# Edits to a nanobody against a cellobiose-specific IIA component

The target is the cellobiose-specific IIA component of a PTS system from Eubacteriales.

Target sequence: MEMNEMVIFGIISNAGNARGFAYEAIEAAEKSEFEKADALLKEGHEAIGEAHKFQTEMIHAEAQGNHIEFNIILVHAQDHLMTAMSELNMAEKFIKLYRKMEEKCGGSK

Starting nanobody, numbered sequentially along the chain: EVQLVESGGGLVQAGGSLGLSCSASGLTFSRYITGWYRQAPGKQREFVARIAGNGLTDYADTVKGRFTISRDNAKNTVYLQMNSLKPEDTAVYYCSSIRNPEDRYWGQGTLVTVSS

All structures and changes in binding reported here are predicted, not measured.

Step 1. Following Leu56→Ile/Arg104→Tyr, predicted binding is reduced. In the starting design, which is the first template, CDR2 Leu56 lies against target Phe9, while CDR3 Arg104 only grazes target Met6. The variant cannot be placed reliably, so its contacts are unknown. Isoleucine branches closer to the backbone and may fit the ring less well, but either edit could be responsible. The template is unchanged.

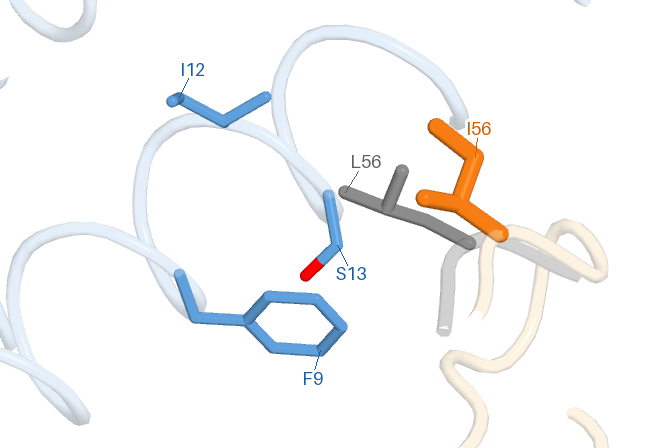
Binder Leu56→Ile, with the old side chain in gray, the new one in orange, and target Phe9, Ile12 and Ser13 in blue. The close-ups each come from a single predicted structure, whose polar contacts are dashed; only those that persist from model to model count as bonds in the text.

Step 2. For the Arg99→Trp/Pro101→Tyr variant, the modelled interface binds worse. In the template's CDR3, Arg99 forms a salt bridge with target Glu50, and Pro101 rests on target Lys53, Phe54 and Glu57. No dependable pose emerges. Two large aromatic groups may crowd this helical surface, and losing proline may loosen the loop. Neither edit is kept.

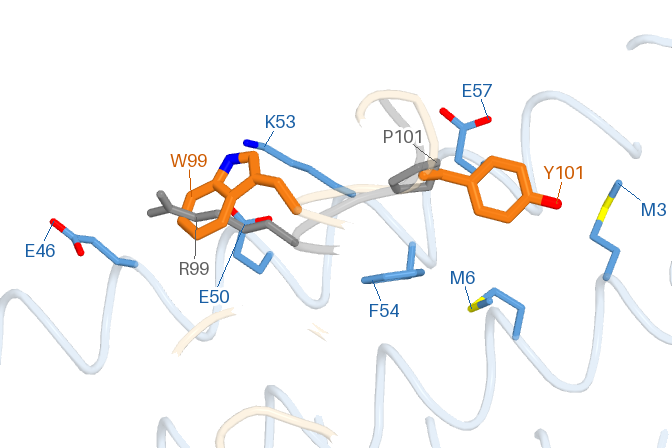
Binder Arg99→Trp/Pro101→Tyr, with target Glu50, Lys53, Phe54 and Glu57.

Step 3. Carrying Tyr32→Arg/Gly53→Thr/Asn54→Ala/Ile98→Pro, the binder is expected to attach much less firmly. Its Tyr32 and Gly53 have little or no contact in the template. However, CDR2 Asn54 hydrogen-bonds with target Ser13 and Asn17, and CDR3 Ile98 covers target Met6 and Phe54. Alanine lacks a polar side chain, and proline restricts the backbone while offering less reach. With four edits and no reliable pose, the cause stays open, and all are dropped.

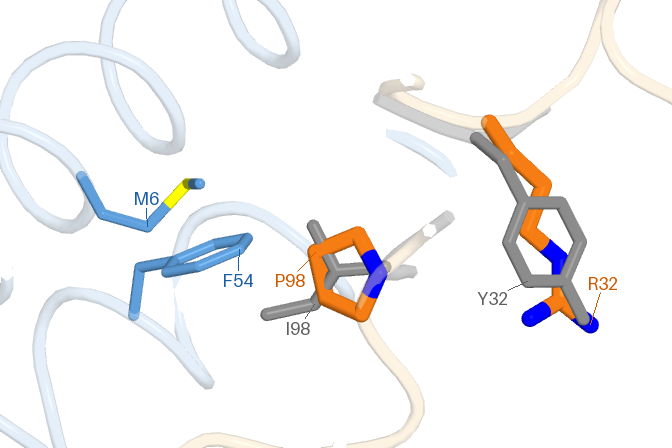
Binder Tyr32→Arg and Ile98→Pro, overlaid on the template's pose, with target Met6 and Phe54.

Step 4. With Ser30→Thr/Asn54→Arg/Arg99→Leu/Arg104→Tyr, predicted binding improves. Binder Arg54 gives up the asparagine's hydrogen bonds, instead lying along target Asn17 and Gly20 and forming a salt bridge with target Glu24. Glycine leaves room on a helix face, which plausibly lets the long side chain reach the carboxylate. Binder Leu99 still packs against target Glu50, though without a salt bridge, and binder Arg31 loses its bridge to target Glu43. The new Thr30 and Tyr104 make no consistent contact. The Glu24 bridge is the likeliest source of the gain, although no edit is isolated. All four enter the template.

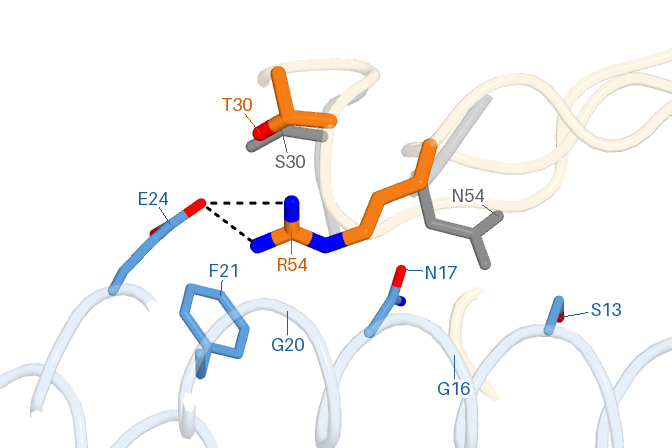
Binder Ser30→Thr and Asn54→Arg, with target Asn17, Gly20 and Glu24.

Step 5. The Ala52→Pro/Leu56→Phe form is predicted to grip the target less tightly. In CDR2, Pro52 keeps the alanine's contact with target Phe9 and adds target Ser13, but Phe56 only brushes the Phe9 ring that leucine packed against. Elsewhere, binder Arg31 gains a backbone hydrogen bond to target Asn17, and binder Ile33 and Tyr37 meet target Ser13 and Met1, respectively. These additions do not explain the decline; poorer packing at binder position 56 or strain from the proline might. The template stands.

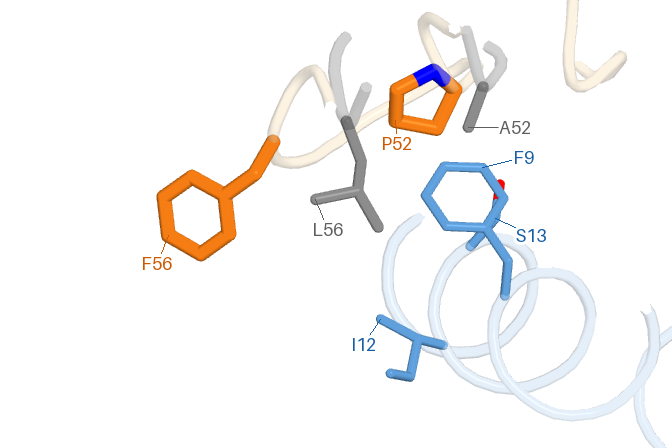
Binder Ala52→Pro/Leu56→Phe, with target Phe9, Ile12 and Ser13.

Step 6. Following Arg31→Asp/Asn100→Glu, computed binding is greatly reduced. In the template, CDR1 Arg31 pairs with target Glu46, while CDR3 Asn100 hydrogen-bonds to target Glu50 and lies against target Lys53. Each edit puts a negative charge where a target glutamate was the partner. Repulsion is a reasonable inference, although the variant has no trustworthy pose. Both edits are discarded.

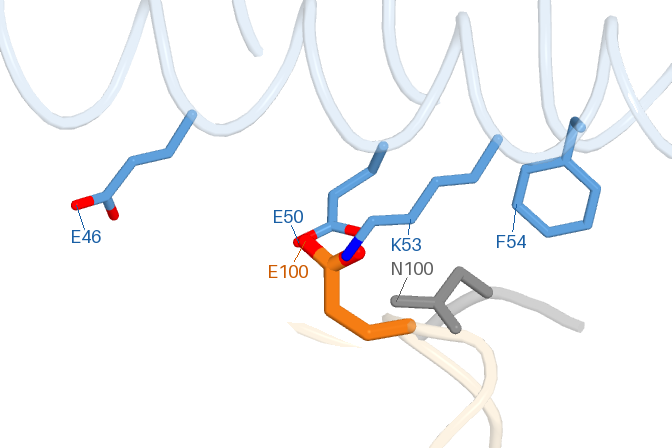
Binder Asn100→Glu, overlaid on the template's pose, with target Glu46, Glu50 and Lys53.

Step 7. For the Arg31→Tyr/Asn100→Leu variant, the predicted interface binds far worse. Again its placement is uncertain. Tyrosine cannot form the salt bridge to target Glu46, and leucine's side chain cannot hydrogen-bond to target Glu50. Since these replacements are neutral, losing the polar interactions may be costly even without repulsion. The template keeps Arg31 and Asn100.

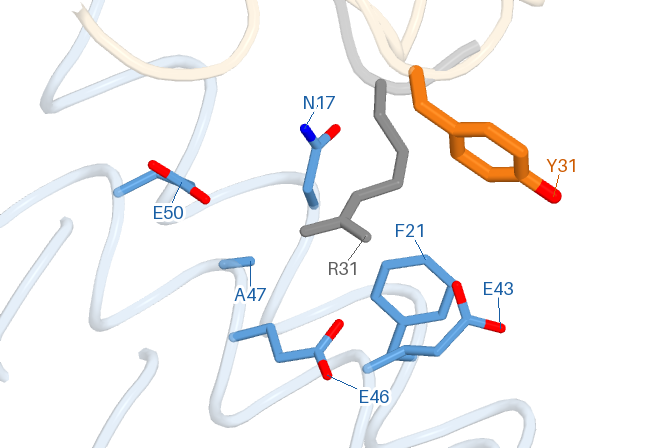
Binder Arg31→Tyr, overlaid on the template's pose, with target Glu43, Glu46 and Glu50.

Step 8. Carrying Arg54→Asp/Pro101→Leu, the binder is predicted to attach far less firmly. Aspartate is short and has the wrong charge to pair with target Glu24. Leucine remains hydrophobic, but lacks the ring that may hold CDR3 against target Lys53, Phe54 and Glu57. No clear binding pose is found, and neither edit is retained.

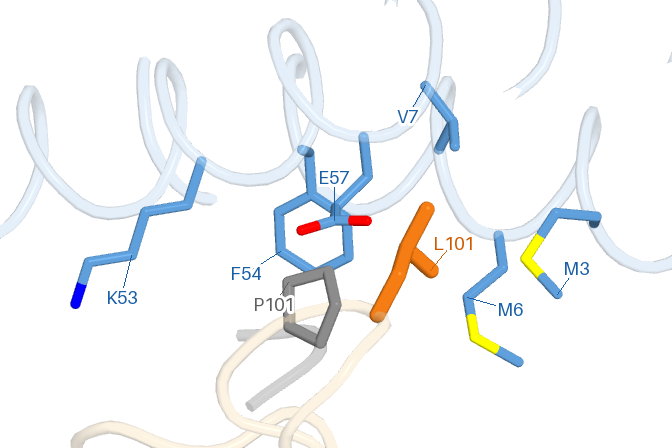
Binder Pro101→Leu, with target Lys53, Phe54 and Glu57.

Step 9. With Thr57→Val/Pro101→Asp, modelled binding weakens sharply. CDR2 Thr57 has only marginal contact with target Phe9, and valine is similar in size. Suspicion therefore falls on binder position 101, where a carboxylate replaces a ring nestled beside target Phe54 and Glu57. The new contacts cannot be determined, and the template is unchanged.

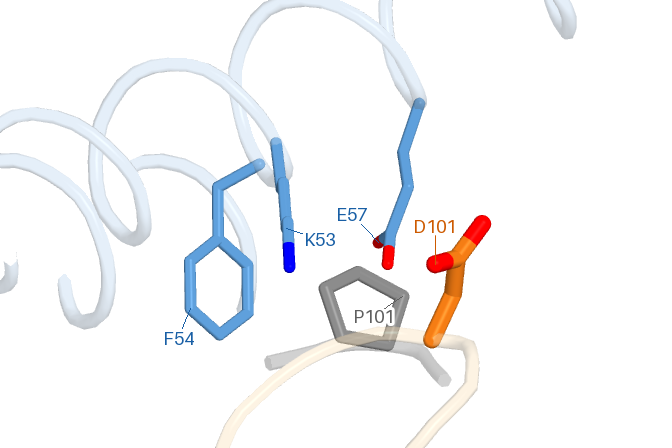
Binder Pro101→Asp, with target Lys53, Phe54 and Glu57.

Step 10. The Arg54→Asn/Ile98→Leu/Leu99→Arg/Pro101→Leu form is expected to grip much less tightly. Two edits restore starting residues, forfeiting the bridge to target Glu24 while making one to target Glu50 possible again. The other two reshape the CDR3 side chains that cover target Phe54. Without a reliable pose these effects cannot be separated, and none of the edits is kept.

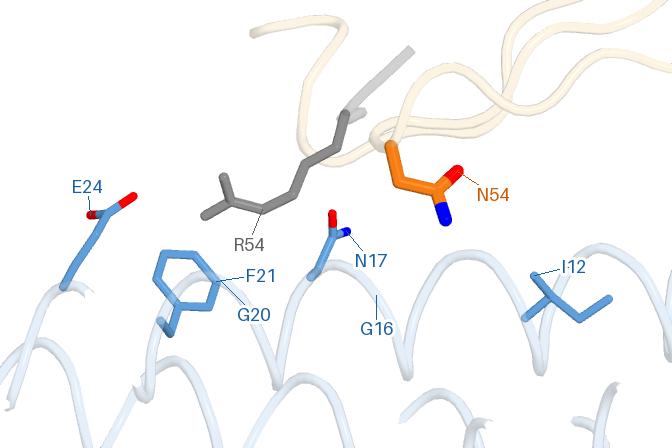
Binder Arg54→Asn, with target Asn17, Gly20 and Glu24.

Step 11. Following Arg54→Tyr/Thr57→Ile/Leu99→Phe/Asn100→Phe, predicted binding is much reduced. The binder loses the charge that pairs with target Glu24 and the amide that bonds to target Glu50, where two adjacent phenylalanines now replace the contacting residues. Hydrophobic bulk seems a poor substitute beside these acidic groups, though the pose is unresolved. The template stays as it is.

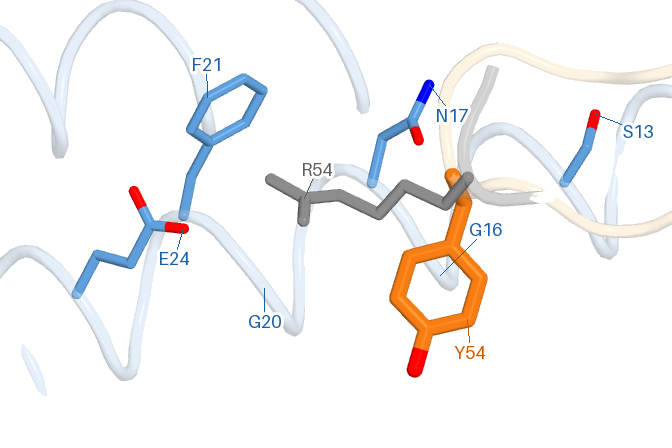
Binder Arg54→Tyr, with target Asn17, Gly20, Phe21 and Glu24.

Step 12. For the Ile33→Val/Thr57→Gln variant, the computed interface binds better. CDR1 Val33 preserves the packing against target Phe9, whereas CDR2 Gln57 loses the threonine's faint contact and has no stable partner. The gains appear elsewhere: binder Arg31 makes a backbone hydrogen bond to target Asn17, binder Arg50 forms a salt bridge with target Glu5, and binder Ala52 meets target Ser13. This suggests a small resettling of the binder, which cannot be assigned to either edit alone. Both join the template.

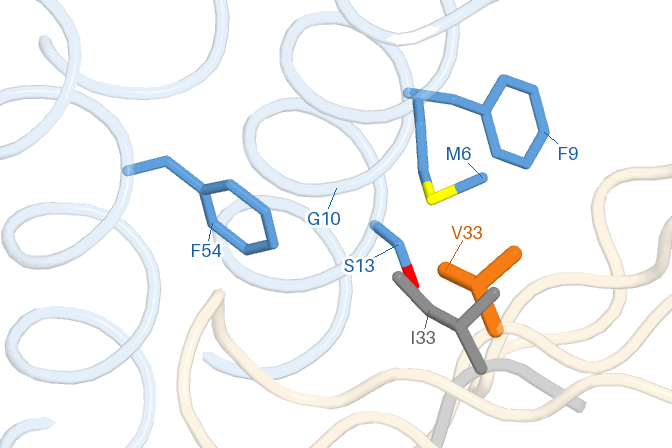
Binder Ile33→Val, with target Met6, Phe9 and Ser13.

Step 13. Carrying Thr30→Ser/Arg54→Asp/Asp58→Glu/Asp103→Asn, the binder is expected to attach far less firmly. Its Thr30 and Asp103 have little or no contact in the template, and Asp58 lies against target Phe9. Three edits are conservative, so the charge reversal facing target Glu24 is the leading suspect, as in step 8. No reliable pose is available to confirm this, and all four are dropped.

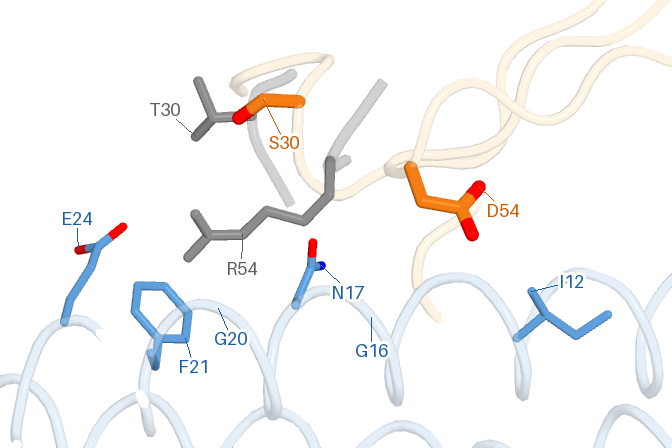
Binder Thr30→Ser and Arg54→Asp, with target Asn17, Gly20 and Glu24.

Step 14. With Arg54→Asn/Pro101→Leu, predicted binding weakens greatly. The variant cannot be positioned with confidence. It repeats half of step 10, showing that this pair is damaging without edits at binder positions 98 and 99. The starting design accommodates Asn54, which points toward the loss of proline beside target Phe54, though losing the bridge to target Glu24 may contribute. The template is retained.

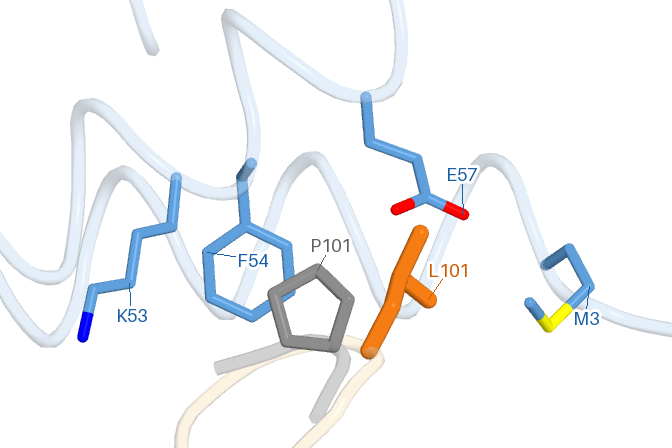
Binder Pro101→Leu, overlaid on the template's pose, with target Lys53, Phe54 and Glu57.

Step 15. The Pro101→Asn/Tyr104→Asn form is predicted to grip far less tightly. In the current template, Tyr104 packs against target Met6, so both edits replace a contacting CDR3 ring with a small polar amide. No dependable pose results, and neither is kept. Aromatic, aliphatic, acidic and polar replacements for Pro101 have now all accompanied losses, suggesting that its shape and rigidity matter.

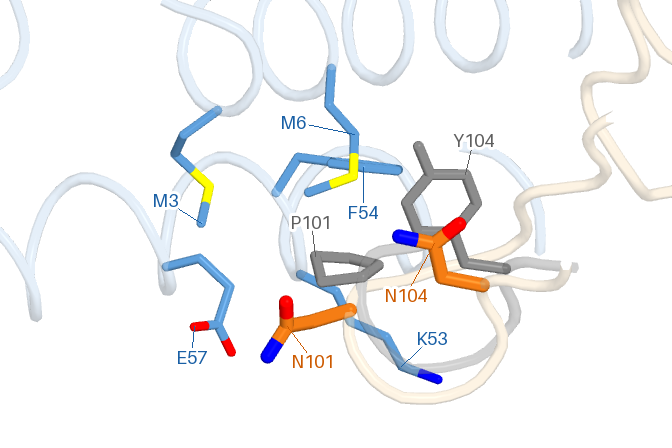
Binder Pro101→Asn/Tyr104→Asn, with target Met6, Lys53, Phe54 and Glu57.

Step 16. Following Val33→Leu/Leu99→Ile, modelled binding is enhanced. Binder Leu33 keeps the contact with target Phe9 and extends to target Ser13. Binder Ile99 matches the leucine's contacts, packing against target Glu50 and making a backbone hydrogen bond to target Asn14. Binder Arg54 also gains contact with target Gly16. The longer side chain at binder position 33 may fill the space beside Phe9 more fully, although the two edits are not tested separately. Both pass into the template.

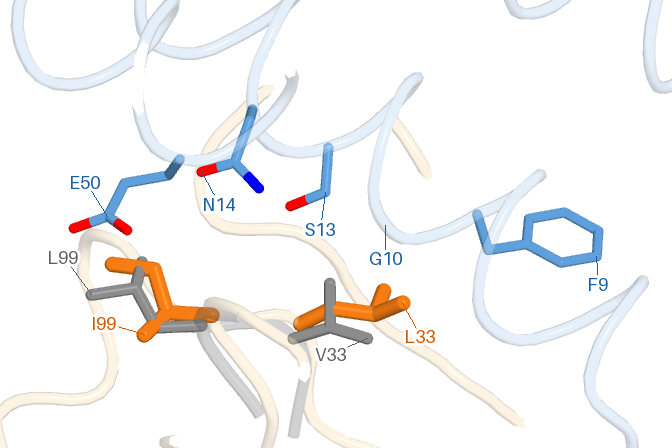
Binder Val33→Leu/Leu99→Ile, with target Phe9, Ser13, Asn14 and Glu50.

Step 17. For the Arg54→Met/Asn100→Leu variant, the predicted interface binds much worse. Methionine might still lie along target Gly16, Asn17 and Gly20, but has no charge for target Glu24. Leucine resembles asparagine in size but offers no side-chain hydrogen bond to target Glu50. Similar shape appears insufficient at one or both sites, though the pose is uncertain. The template is unchanged.

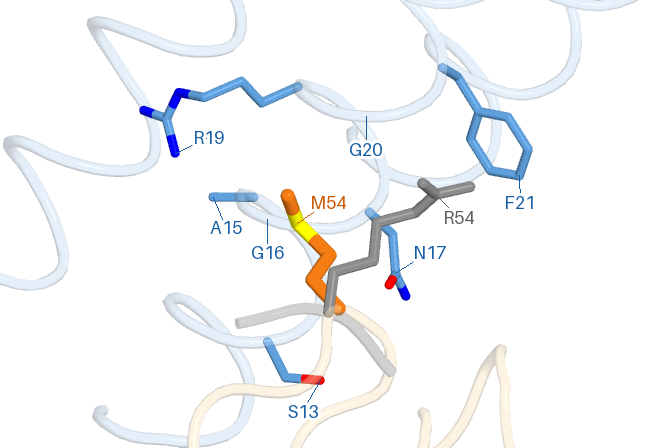
Binder Arg54→Met, overlaid on the template's pose, with target Gly16, Asn17 and Gly20.

Step 18. Carrying Asn100→Met/Tyr104→Phe, the binder is predicted to attach much less firmly. Phenylalanine retains the ring that meets target Met1 and Met6 in the template, losing only a hydroxyl. Methionine removes the amide that bonds to target Glu50, which is the likelier cause given the other replacements of binder Asn100. The variant has no reliable pose and is not carried forward.

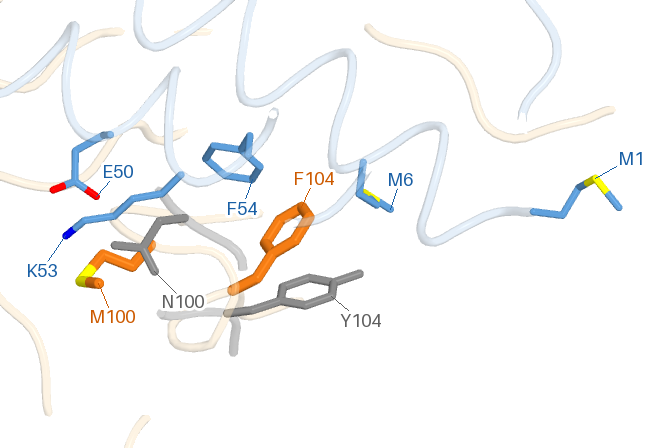
Binder Asn100→Met/Tyr104→Phe, with target Met1, Met6, Glu50 and Lys53.

The best design is the template from step 16, which differs from the start by Ser30→Thr/Ile33→Leu/Asn54→Arg/Thr57→Gln/Arg99→Ile/Arg104→Tyr. It is predicted to bind far better than the starting nanobody, with moderate confidence in the modelled interface.

Final sequence: EVQLVESGGGLVQAGGSLGLSCSASGLTFTRYLTGWYRQAPGKQREFVARIAGRGLQDYADTVKGRFTISRDNAKNTVYLQMNSLKPEDTAVYYCSSIINPEDYYWGQGTLVTVSS

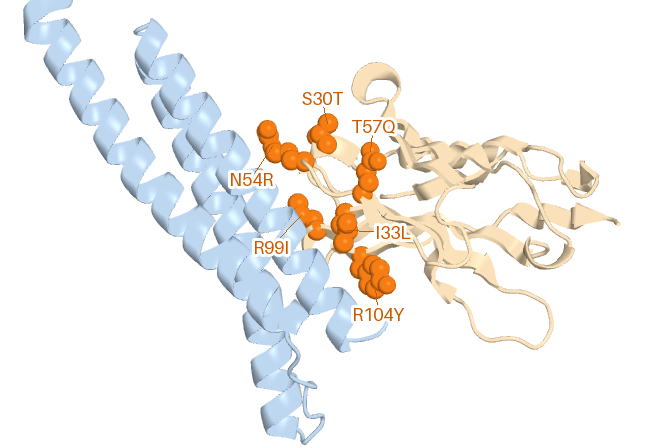
The final complex, with the target in pale blue, the binder in pale orange, and side chains that differ from the start as orange spheres.

The predictions favor a binder that covers the target's exposed hydrophobic residues and supplies polar partners to its glutamates. Target Phe9 and Ser13 are covered by a cluster of binder residues, including Leu33, Ala52, Leu56 and Asp58. Target Met6 and Phe54 are covered by binder Ile98, assisted by Tyr104 and Pro101, respectively. Binder arginines at 31, 50 and 54 pair with target Glu46, Glu5 and Glu24, in that order. At target Glu50, the favored arrangement is a hydrogen bond from binder Asn100 beside an aliphatic residue at 99, where a salt bridge appears dispensable.

The predictions disfavor acidic or hydrophobic replacements at binder positions 31, 54 and 100, aromatic bulk at 99, and every tested replacement of Pro101. Both changes to binder Leu56 also accompany predicted losses. Because edits are always made in combination, these preferences are inferences, best supported by the recurring results for binder Arg54, Asn100 and Pro101.